Side-chain replacements in a minibinder against a SnoaL-like protein

The target is a SnoaL-like domain-containing protein from Rhodobacterales.

Target sequence: MTFDDINKALIDLLEDGKSDTFVSMMSEDFEMLSIHKSSVGAKGKNREEAIEMMNKLETIADADVKCQIQTPDVIVVTHNSVDGEITLAANQIKDGKINKCVYFRGPK

Starting binder sequence: MEEFLEILENEFNYLIELVQEYAKRNGVDFSDIVSDDGDMEKKLDKLIEELKKNDDEEAQILIEMLEAFKIIVRAYKEANQ

A model of the two together, with the target as the first chain:
């Protein structure tokens, strides 16, 4: 699993509204945790809940996905969000799949 | 890289604010940990340890957020060894 794989999946998701590529990369025990300053009780999502959320996302014209950190176990990216915010997302890799995504969003 | 480090620092400061607000609401004192000149990961570890002494739902949410942020901090350290 490399940044190129994640970049393709995020472009499909964020710009084209297609979650299929990202879903194919998620493990069965996948967890998603949002760290967001307006979130009271930041709730983790399992695989099915995360897919449901991704299918409801509003698309953006330019995701501007950037690799900030790449190690064998964790790939950290930033990308644009709606309303001029930026998302920082850490994708934990296990057995060639993403088993955890930790993200938070705030002003640029 | 400077832009990323600013984002990381801002998010760390945000988490510290949440923890201090929790401390204020619950009559606990984390100021020794927060004011310590230790590195970011050590502060996160100490805060998690203290929060685990409380058994309420809000403490568990904060622990999850701090553990999640540690994933990013550890990845940064590993990448910059």
């Amino acid at each position: 699993m490399t940044f190129d794989d994640i970049n393709k999946a995020l472009i499909d998701l964020l710009e084209d509204g297609k979650s299929d590529t990202f879903v194919s990369m998620m493990s069965e025990d996948f967890e998603m945790l949002s760290i967001h300053k307006s979130s009271v009780g930041a709730k983790g999502k399992n695989r099915e809940e995360a897919i449901e959320m991704m299918n409801k996302l509003e698309t953006i014209a330019d995701a501007d996905v950037k690799c900030q950190i790449q190690t064998p176990d964790v790939i950290v990216v930033t990308h644009n969000s709606v309303d001029g915010e930026i998302t920082l997302a850490a994708n934990q890799i296990k057995d060639g799949k993403i088993n955890k995504c930790v993200y938070f969003r705030g002003p640029k | 890289m400077e832009e990323f480090l600013e984002i990381l620092e801002n998010e760390f400061n945000y988490l510290i604010e949440l923890v201090q607000e929790y401390a204020k609401r619950n009559g606990v004192d984390f100021s020794d940990i927060v004011s310590d000149d230790g590195d970011m990961e050590k502060k996160l570890d100490k805060l998690i340890e203290e929060l685990k002494k409380n058994d309420d739902e809000e403490a568990q949410i904060l622990i999850e957020m701090l553990e999640a942020f540690k994933i990013i901090v550890r990845a940064y350290k590993e990448a910059n060894q």

Every structure and effect on binding described here is computed, not measured.

Trial 1 makes three binder replacements: Y to K at position 14, A to G at position 68 and A to T at position 75. Y14 lies against target H36 and K37 and hydrogen-bonds to their backbone, A68 touches target V102, and A75 meets target I69 and V74. Given these replacements, the variant is expected to fall short of the starting binder, which remains the working design. K14 and G68 only graze the target, and T75 loses V74. Each site gives up contact, so none can be singled out.

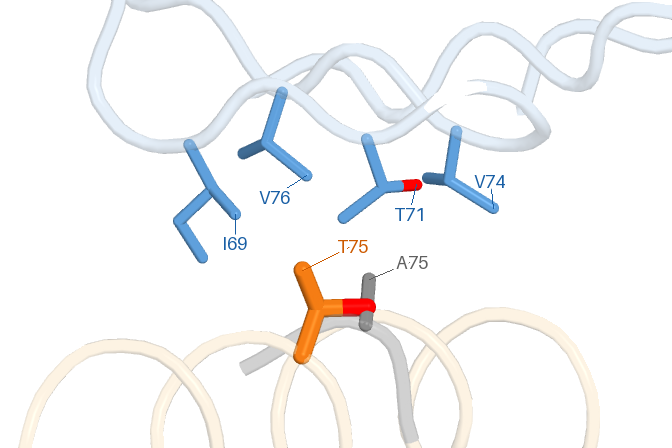
A to T at position 75 near target I69, T71, V74 and V76, with the old side chain gray, the new one orange and target residues blue. These views use one predicted model apiece and draw its polar contacts as dashes; the text follows the consensus of the predictions, so the two can differ.

Trial 2 replaces Y with A at position 14, removing the ring beside target H36 and K37. Probably, this leaves the binder holding the target about as tightly, and the working design stands. A14 makes no lasting contact, which suggests that tyrosine and its hydrogen bonds bring little net benefit.

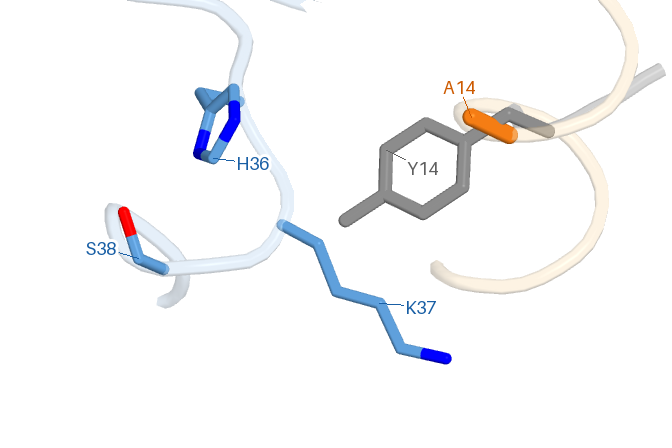
Y to A at position 14, beside target H36, K37 and S38.

Trial 3 combines N to D at position 13, I to L at position 61 and E to K at position 78. N13 has no regular partner, I61 touches target G41, and E78 rests on target T71 near the similarly charged D73. Predicted affinity is roughly maintained, and nothing is carried forward. D13 stays unengaged, L61 still touches G41, and K78 forms a salt bridge with D73, without evident benefit in this combination.

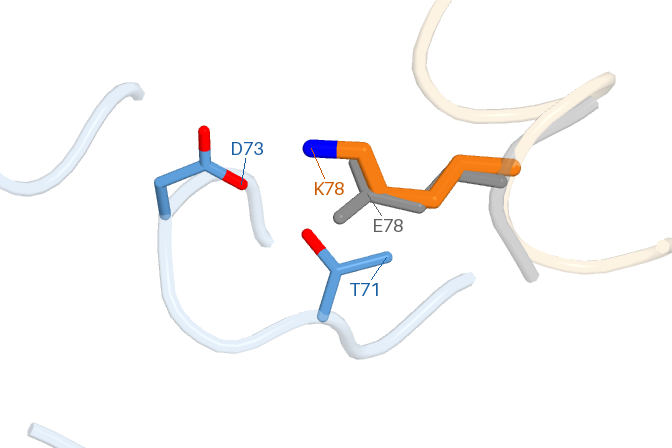
E to K at position 78, with target T71 and D73.

Trial 4 introduces F to H at position 4, A to F at position 68 and E to Q at position 78. F4 sits against target Q68, I69, V76 and L88, A68 against target V102, and E78 against target T71. The predicted verdict is a loss, and the set is dropped. H4 hydrogen-bonds to Q68 but leaves the hydrophobic residues, F68 reaches target A90, Q92 and K100 as well as V102, and Q78 disengages. The binder shifts on the target, possibly to accommodate the ring at position 68.

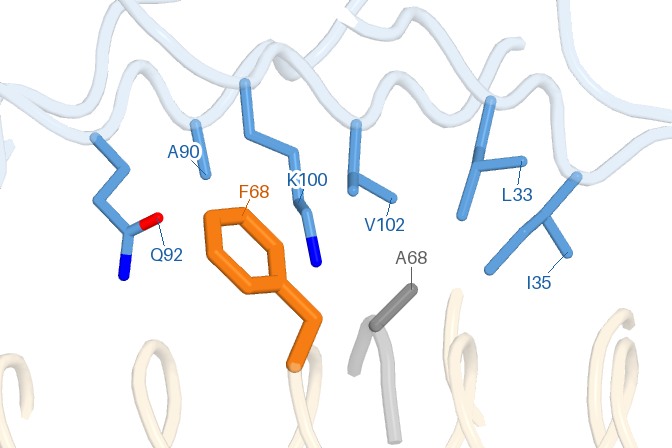
A to F at position 68, among target A90, Q92, K100 and V102.

In trial 5 the binder is changed by E to R at position 78, the acidic residue beside target T71 and D73. What follows for modelled binding is essentially no net effect, so E78 stays. R78 forms a salt bridge with D73, as lysine did. The pairing seems worth little, perhaps because water competes for both charges.

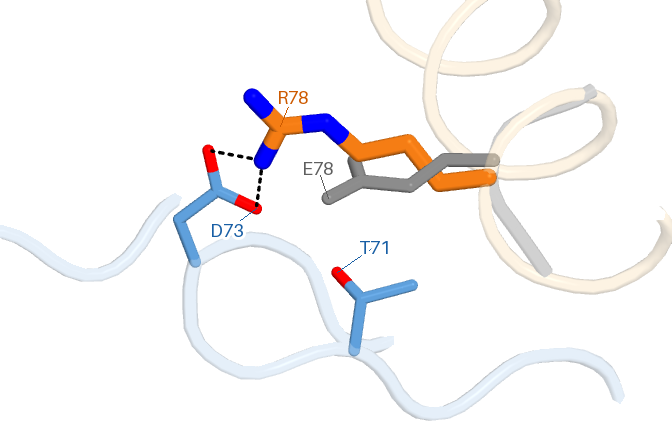
E to R at position 78, with target T71 and D73.

Trial 6 makes the replacement F for Y at position 14, removing the hydroxyl from the ring that contacts target H36 and K37. The computed consequence for complex formation is a gain, and the variant becomes the working design. F14 gives up the hydrogen bonds and lies against target K37 and V40. Elsewhere, binder I72 gains target V76, while binder I7 and I61 lose target I86 and G41. Since alanine brought no gain, the benefit probably comes from having a fully nonpolar ring against this loop.

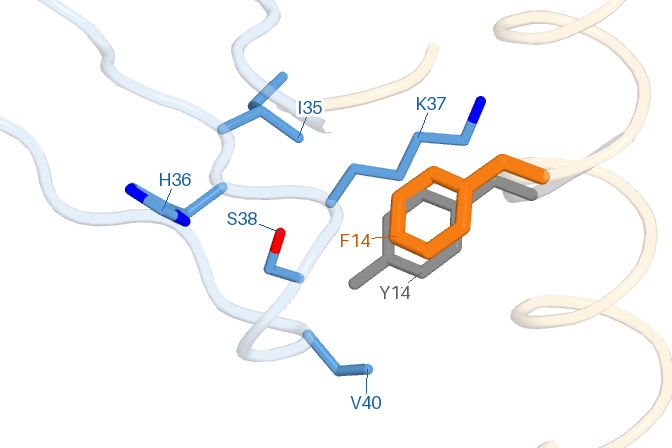
Y to F at position 14, near target I35, H36, K37 and V40.

Trial 7 changes M to L at position 65, where methionine touches target I35 and A42. The variant is expected to bind less well than the working design and is set aside. L65 keeps only I35, and binder A68, I71 and I72 also lose contacts. The longer, more flexible methionine may let the fourth helix settle better.

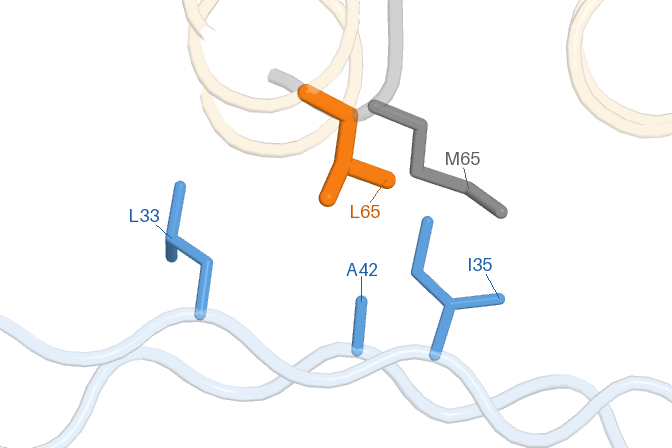
M to L at position 65, near target L33, I35 and A42.

Trial 8 changes F to L at position 69, which leans on target F104. This is predicted to leave the binder holding the target more tightly, and L69 joins the working design. Leucine touches the same residue, so the contacts do not explain the gain.

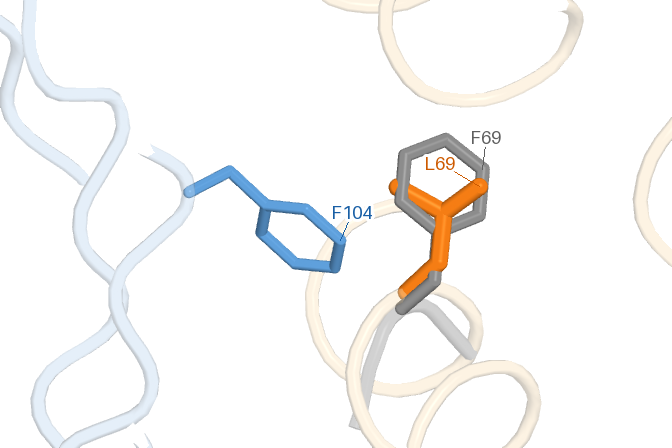
F to L at position 69, beside target F104.

Trial 9 combines A to L at position 68, L to V at position 69 and E to M at position 78. A68 touches target V102 and F104, L69 shares F104, and E78 meets target T71. Predicted affinity decreases sharply, and the working design is retained. L68 keeps only V102, V69 stays on F104, M78 has no stable partner, and binder I72 loses target V76 and L88. Added bulk at position 68 may prop the helix off the target's strands, although that replacement is not isolated.

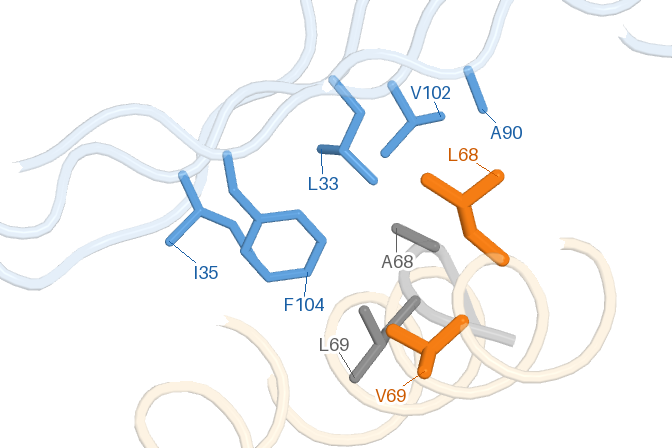
A to L at position 68 and L to V at position 69, near target A90, V102 and F104.

Trial 10 changes E to Q at position 3, where the working design has a salt bridge to target K66. The computed verdict is a loss, so E3 stays. Q3 only brushes target K66 and I86, and the bridge from binder E11 to target K37 also disappears. Glutamine apparently surrenders the charge attraction without adding useful packing.

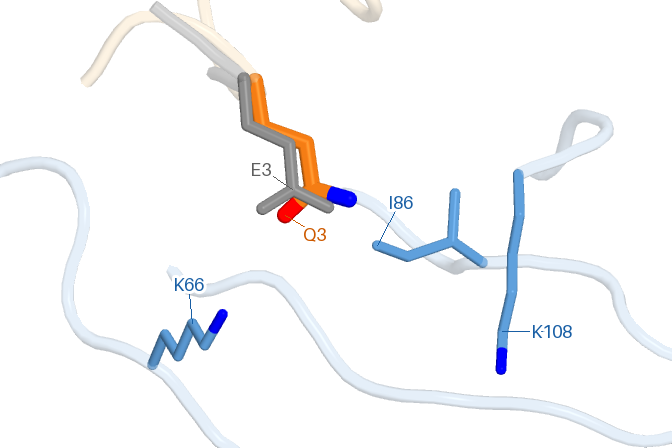
E to Q at position 3, near target K66, I86 and K108.

In trial 11 the binder is changed by L to F at position 8, which just reaches target L88. A large impairment of modelled binding follows, and the variant is discarded. F8 merely grazes target F104, while binder E11 loses its salt bridge and binder M65 and A68 lose target A42 and F104. Despite new contacts from binder F4 and I7, the ring may disturb how the helices sit together.

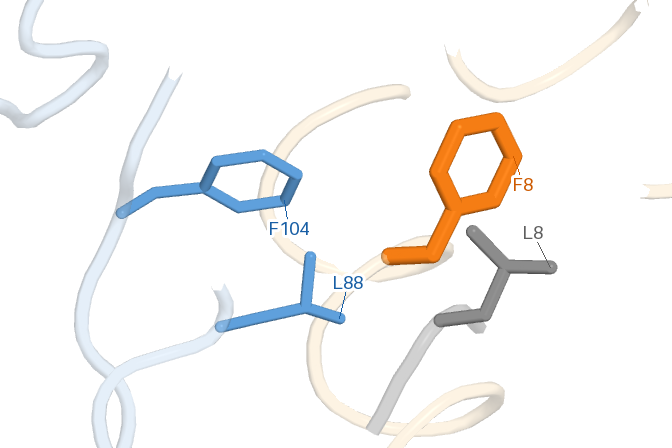
L to F at position 8, near target L88 and F104.

Trial 12 introduces F to L at position 4, L to I at position 8 and E to R at position 11. F4 touches target Q68, I69 and L88, L8 skims L88, and E11 meets target F104 and pairs with target K37. The predicted consequence for complex formation is a gain, and all three enter the working design. L4 retains Q68 and I69, and I8 remains marginal. R11 lies along target F104 and G106 and hydrogen-bonds to the backbone of target I86, F104, G106 and P107. Binder F14 adds target I35 and H36, and binder E57 pairs with target K43. Arginine can donate to several backbone carbonyls at once, a plausible contribution that cannot be separated from the other replacements.

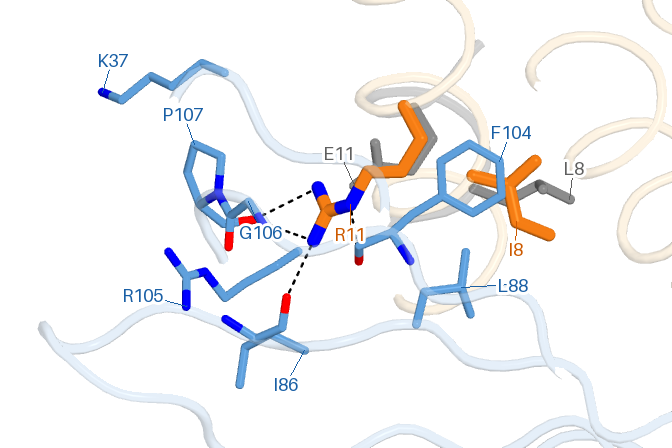
E to R at position 11 and L to I at position 8, near target I86, L88, F104, G106 and P107.

Trial 13 changes E to Y at position 64, which lightly touches target L33 and G44. Given this replacement, the variant is expected to fall far short of the working design, which is kept. Y64 settles on L33, but binder F14 loses target I35 and H36, and binder A68 loses target F104. The ring seems to gain its contact at the expense of the wider fit.

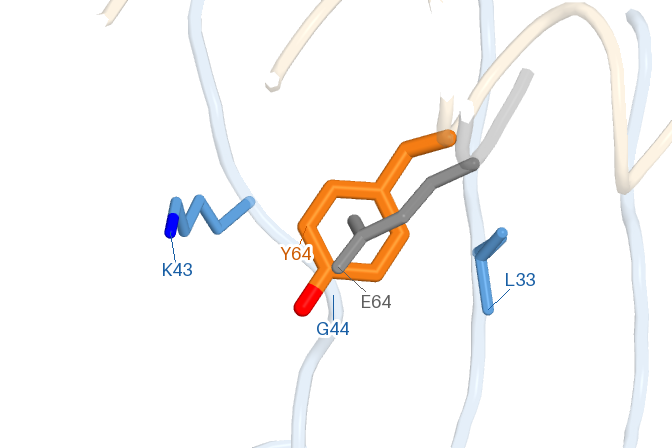
E to Y at position 64, near target L33, K43 and G44.

Trial 14 combines N to F at position 10, F to Y at position 14 and L to I at position 69. N10 grazes target P107, F14 covers target I35, H36 and K37, and L69 meets target F104. In the prediction, these leave the binder much less tightly bound, and none is kept. F10 rests on P107 and the new isoleucine on F104, but Y14 retains only K37. Binder R11 trades its hydrogen bonds to target G106 and P107 for bonding to target K108. That rearrangement may contribute, as may the return of the less favored tyrosine.

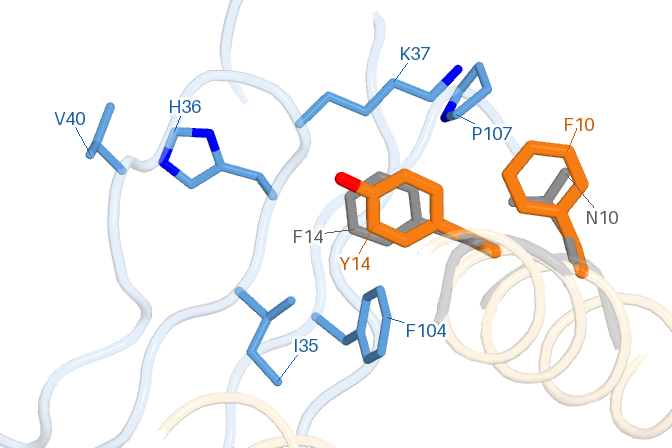
F to Y at position 14 and N to F at position 10, near target I35, H36, K37 and P107.

Trial 15 introduces E to F at position 3, I to L at position 7 and I to L at position 61. E3 by now has no persistent partner, I7 touches target L88, and I61 touches target G41. Predicted affinity increases, and this variant becomes the working design. F3 and L7 both contact target I86, L7 also reaches target K108, and L61 adds target K43. Covering the hydrophobic I86 may help, particularly with no salt bridge left to lose at position 3, but the gain belongs to the set.

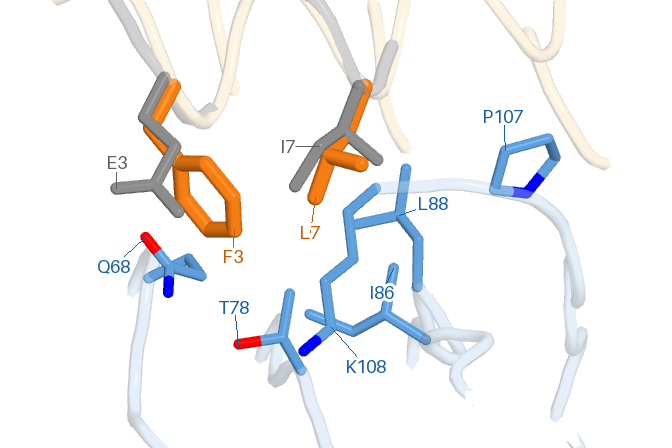
I to L at position 7 and E to F at position 3, near target I86, L88 and K108.

Trial 16 combines L to Y at position 7, E to I at position 64 and I to Y at position 71. L7 contacts target I86 and K108, E64 skims target L33 and G44, and I71 meets target V74 and K100. The predicted verdict is a large loss, and the set is rejected. The binder cannot be placed reliably on the target, so no contacts are available to explain the result.

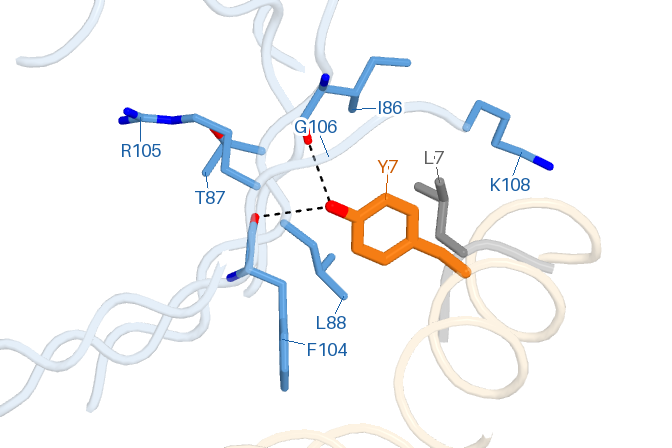
L to Y at position 7, with target I86, L88, F104 and K108.

In trial 17 the binder is changed by E to N at position 57, M to L at position 65 and A to V at position 68. E57 pairs with target K43, M65 touches target I35, and A68 touches target V102 and F104. Severe impairment of computed binding follows, and the working design stands. N57 loses the salt bridge, L65 meets target L33 and I35, and V68 keeps only V102. All three may contribute, as leucine at position 65 was unfavorable alone and larger residues at position 68 have accompanied earlier losses.

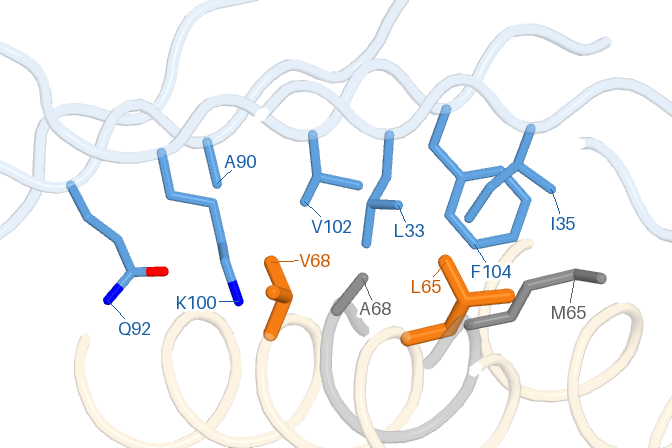
A to V at position 68 and M to L at position 65, near target L33, I35, V102 and F104.

Trial 18 introduces L to M at position 7, E to M at position 64 and A to V at position 79. L7 lies on target I86 and K108, E64 brushes target L33 and G44, and A79 touches target I69. The expected consequence for complex formation is a loss, and nothing is adopted. M7 moves to target T78, M64 engages L33, V79 keeps I69, and binder F3 leaves I86. Uncovering I86 is a plausible cause.

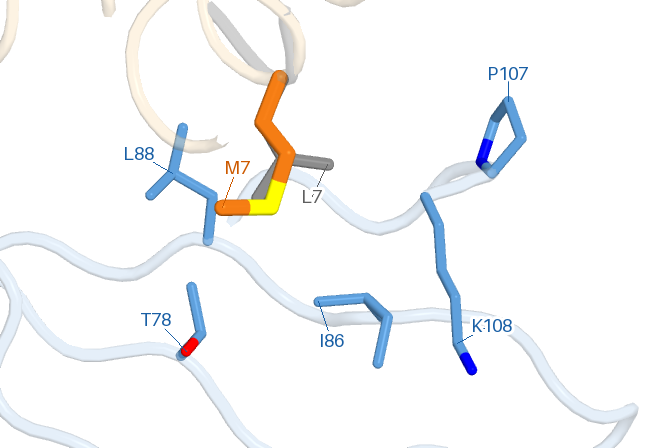
L to M at position 7, near target T78, I86 and K108.

The best design overall is that of trial 15, which includes the replacements from trials 6, 8 and 12 and is predicted to bind far better than the starting binder.

Final binder sequence: MEFLLELIENRFNFLIELVQEYAKRNGVDFSDIVSDDGDMEKKLDKLIEELKKNDDEEAQLLIEMLEALKIIVRAYKEANQ

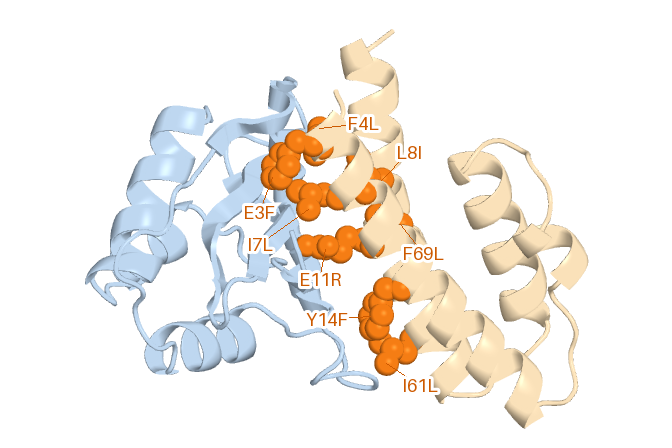
The final complex, with the target pale blue, the binder pale orange and side chains that differ from the start as orange spheres.

The predictions favor a largely hydrophobic face on the binder's first and fourth helices, set against the target's strands and adjoining loops. On the first helix, this means F3 and L7 over target I86, L4 against target Q68 and I69, and a nonpolar ring at position 14 against target I35 to K37. Arginine at position 11 supplies hydrogen bonds to the target backbone around F104 to P107. Of these choices, only F14 is supported by a single replacement.

Target F104 is central, contacted by binder R11, L15, A68, L69 and I72. On the fourth helix, the predictions favor flexible methionine at position 65, leucine over phenylalanine at position 69 and, on evidence from combined replacements, alanine at position 68. Binder I71 covers target V74 and K100, binder I72 covers target L88 and A90, and binder E57 pairs with target K43. The predictions disfavor phenylalanine at position 8, tyrosine at position 64 and, more tentatively, added bulk at position 68, and they show no benefit from a salt bridge between position 78 and target D73.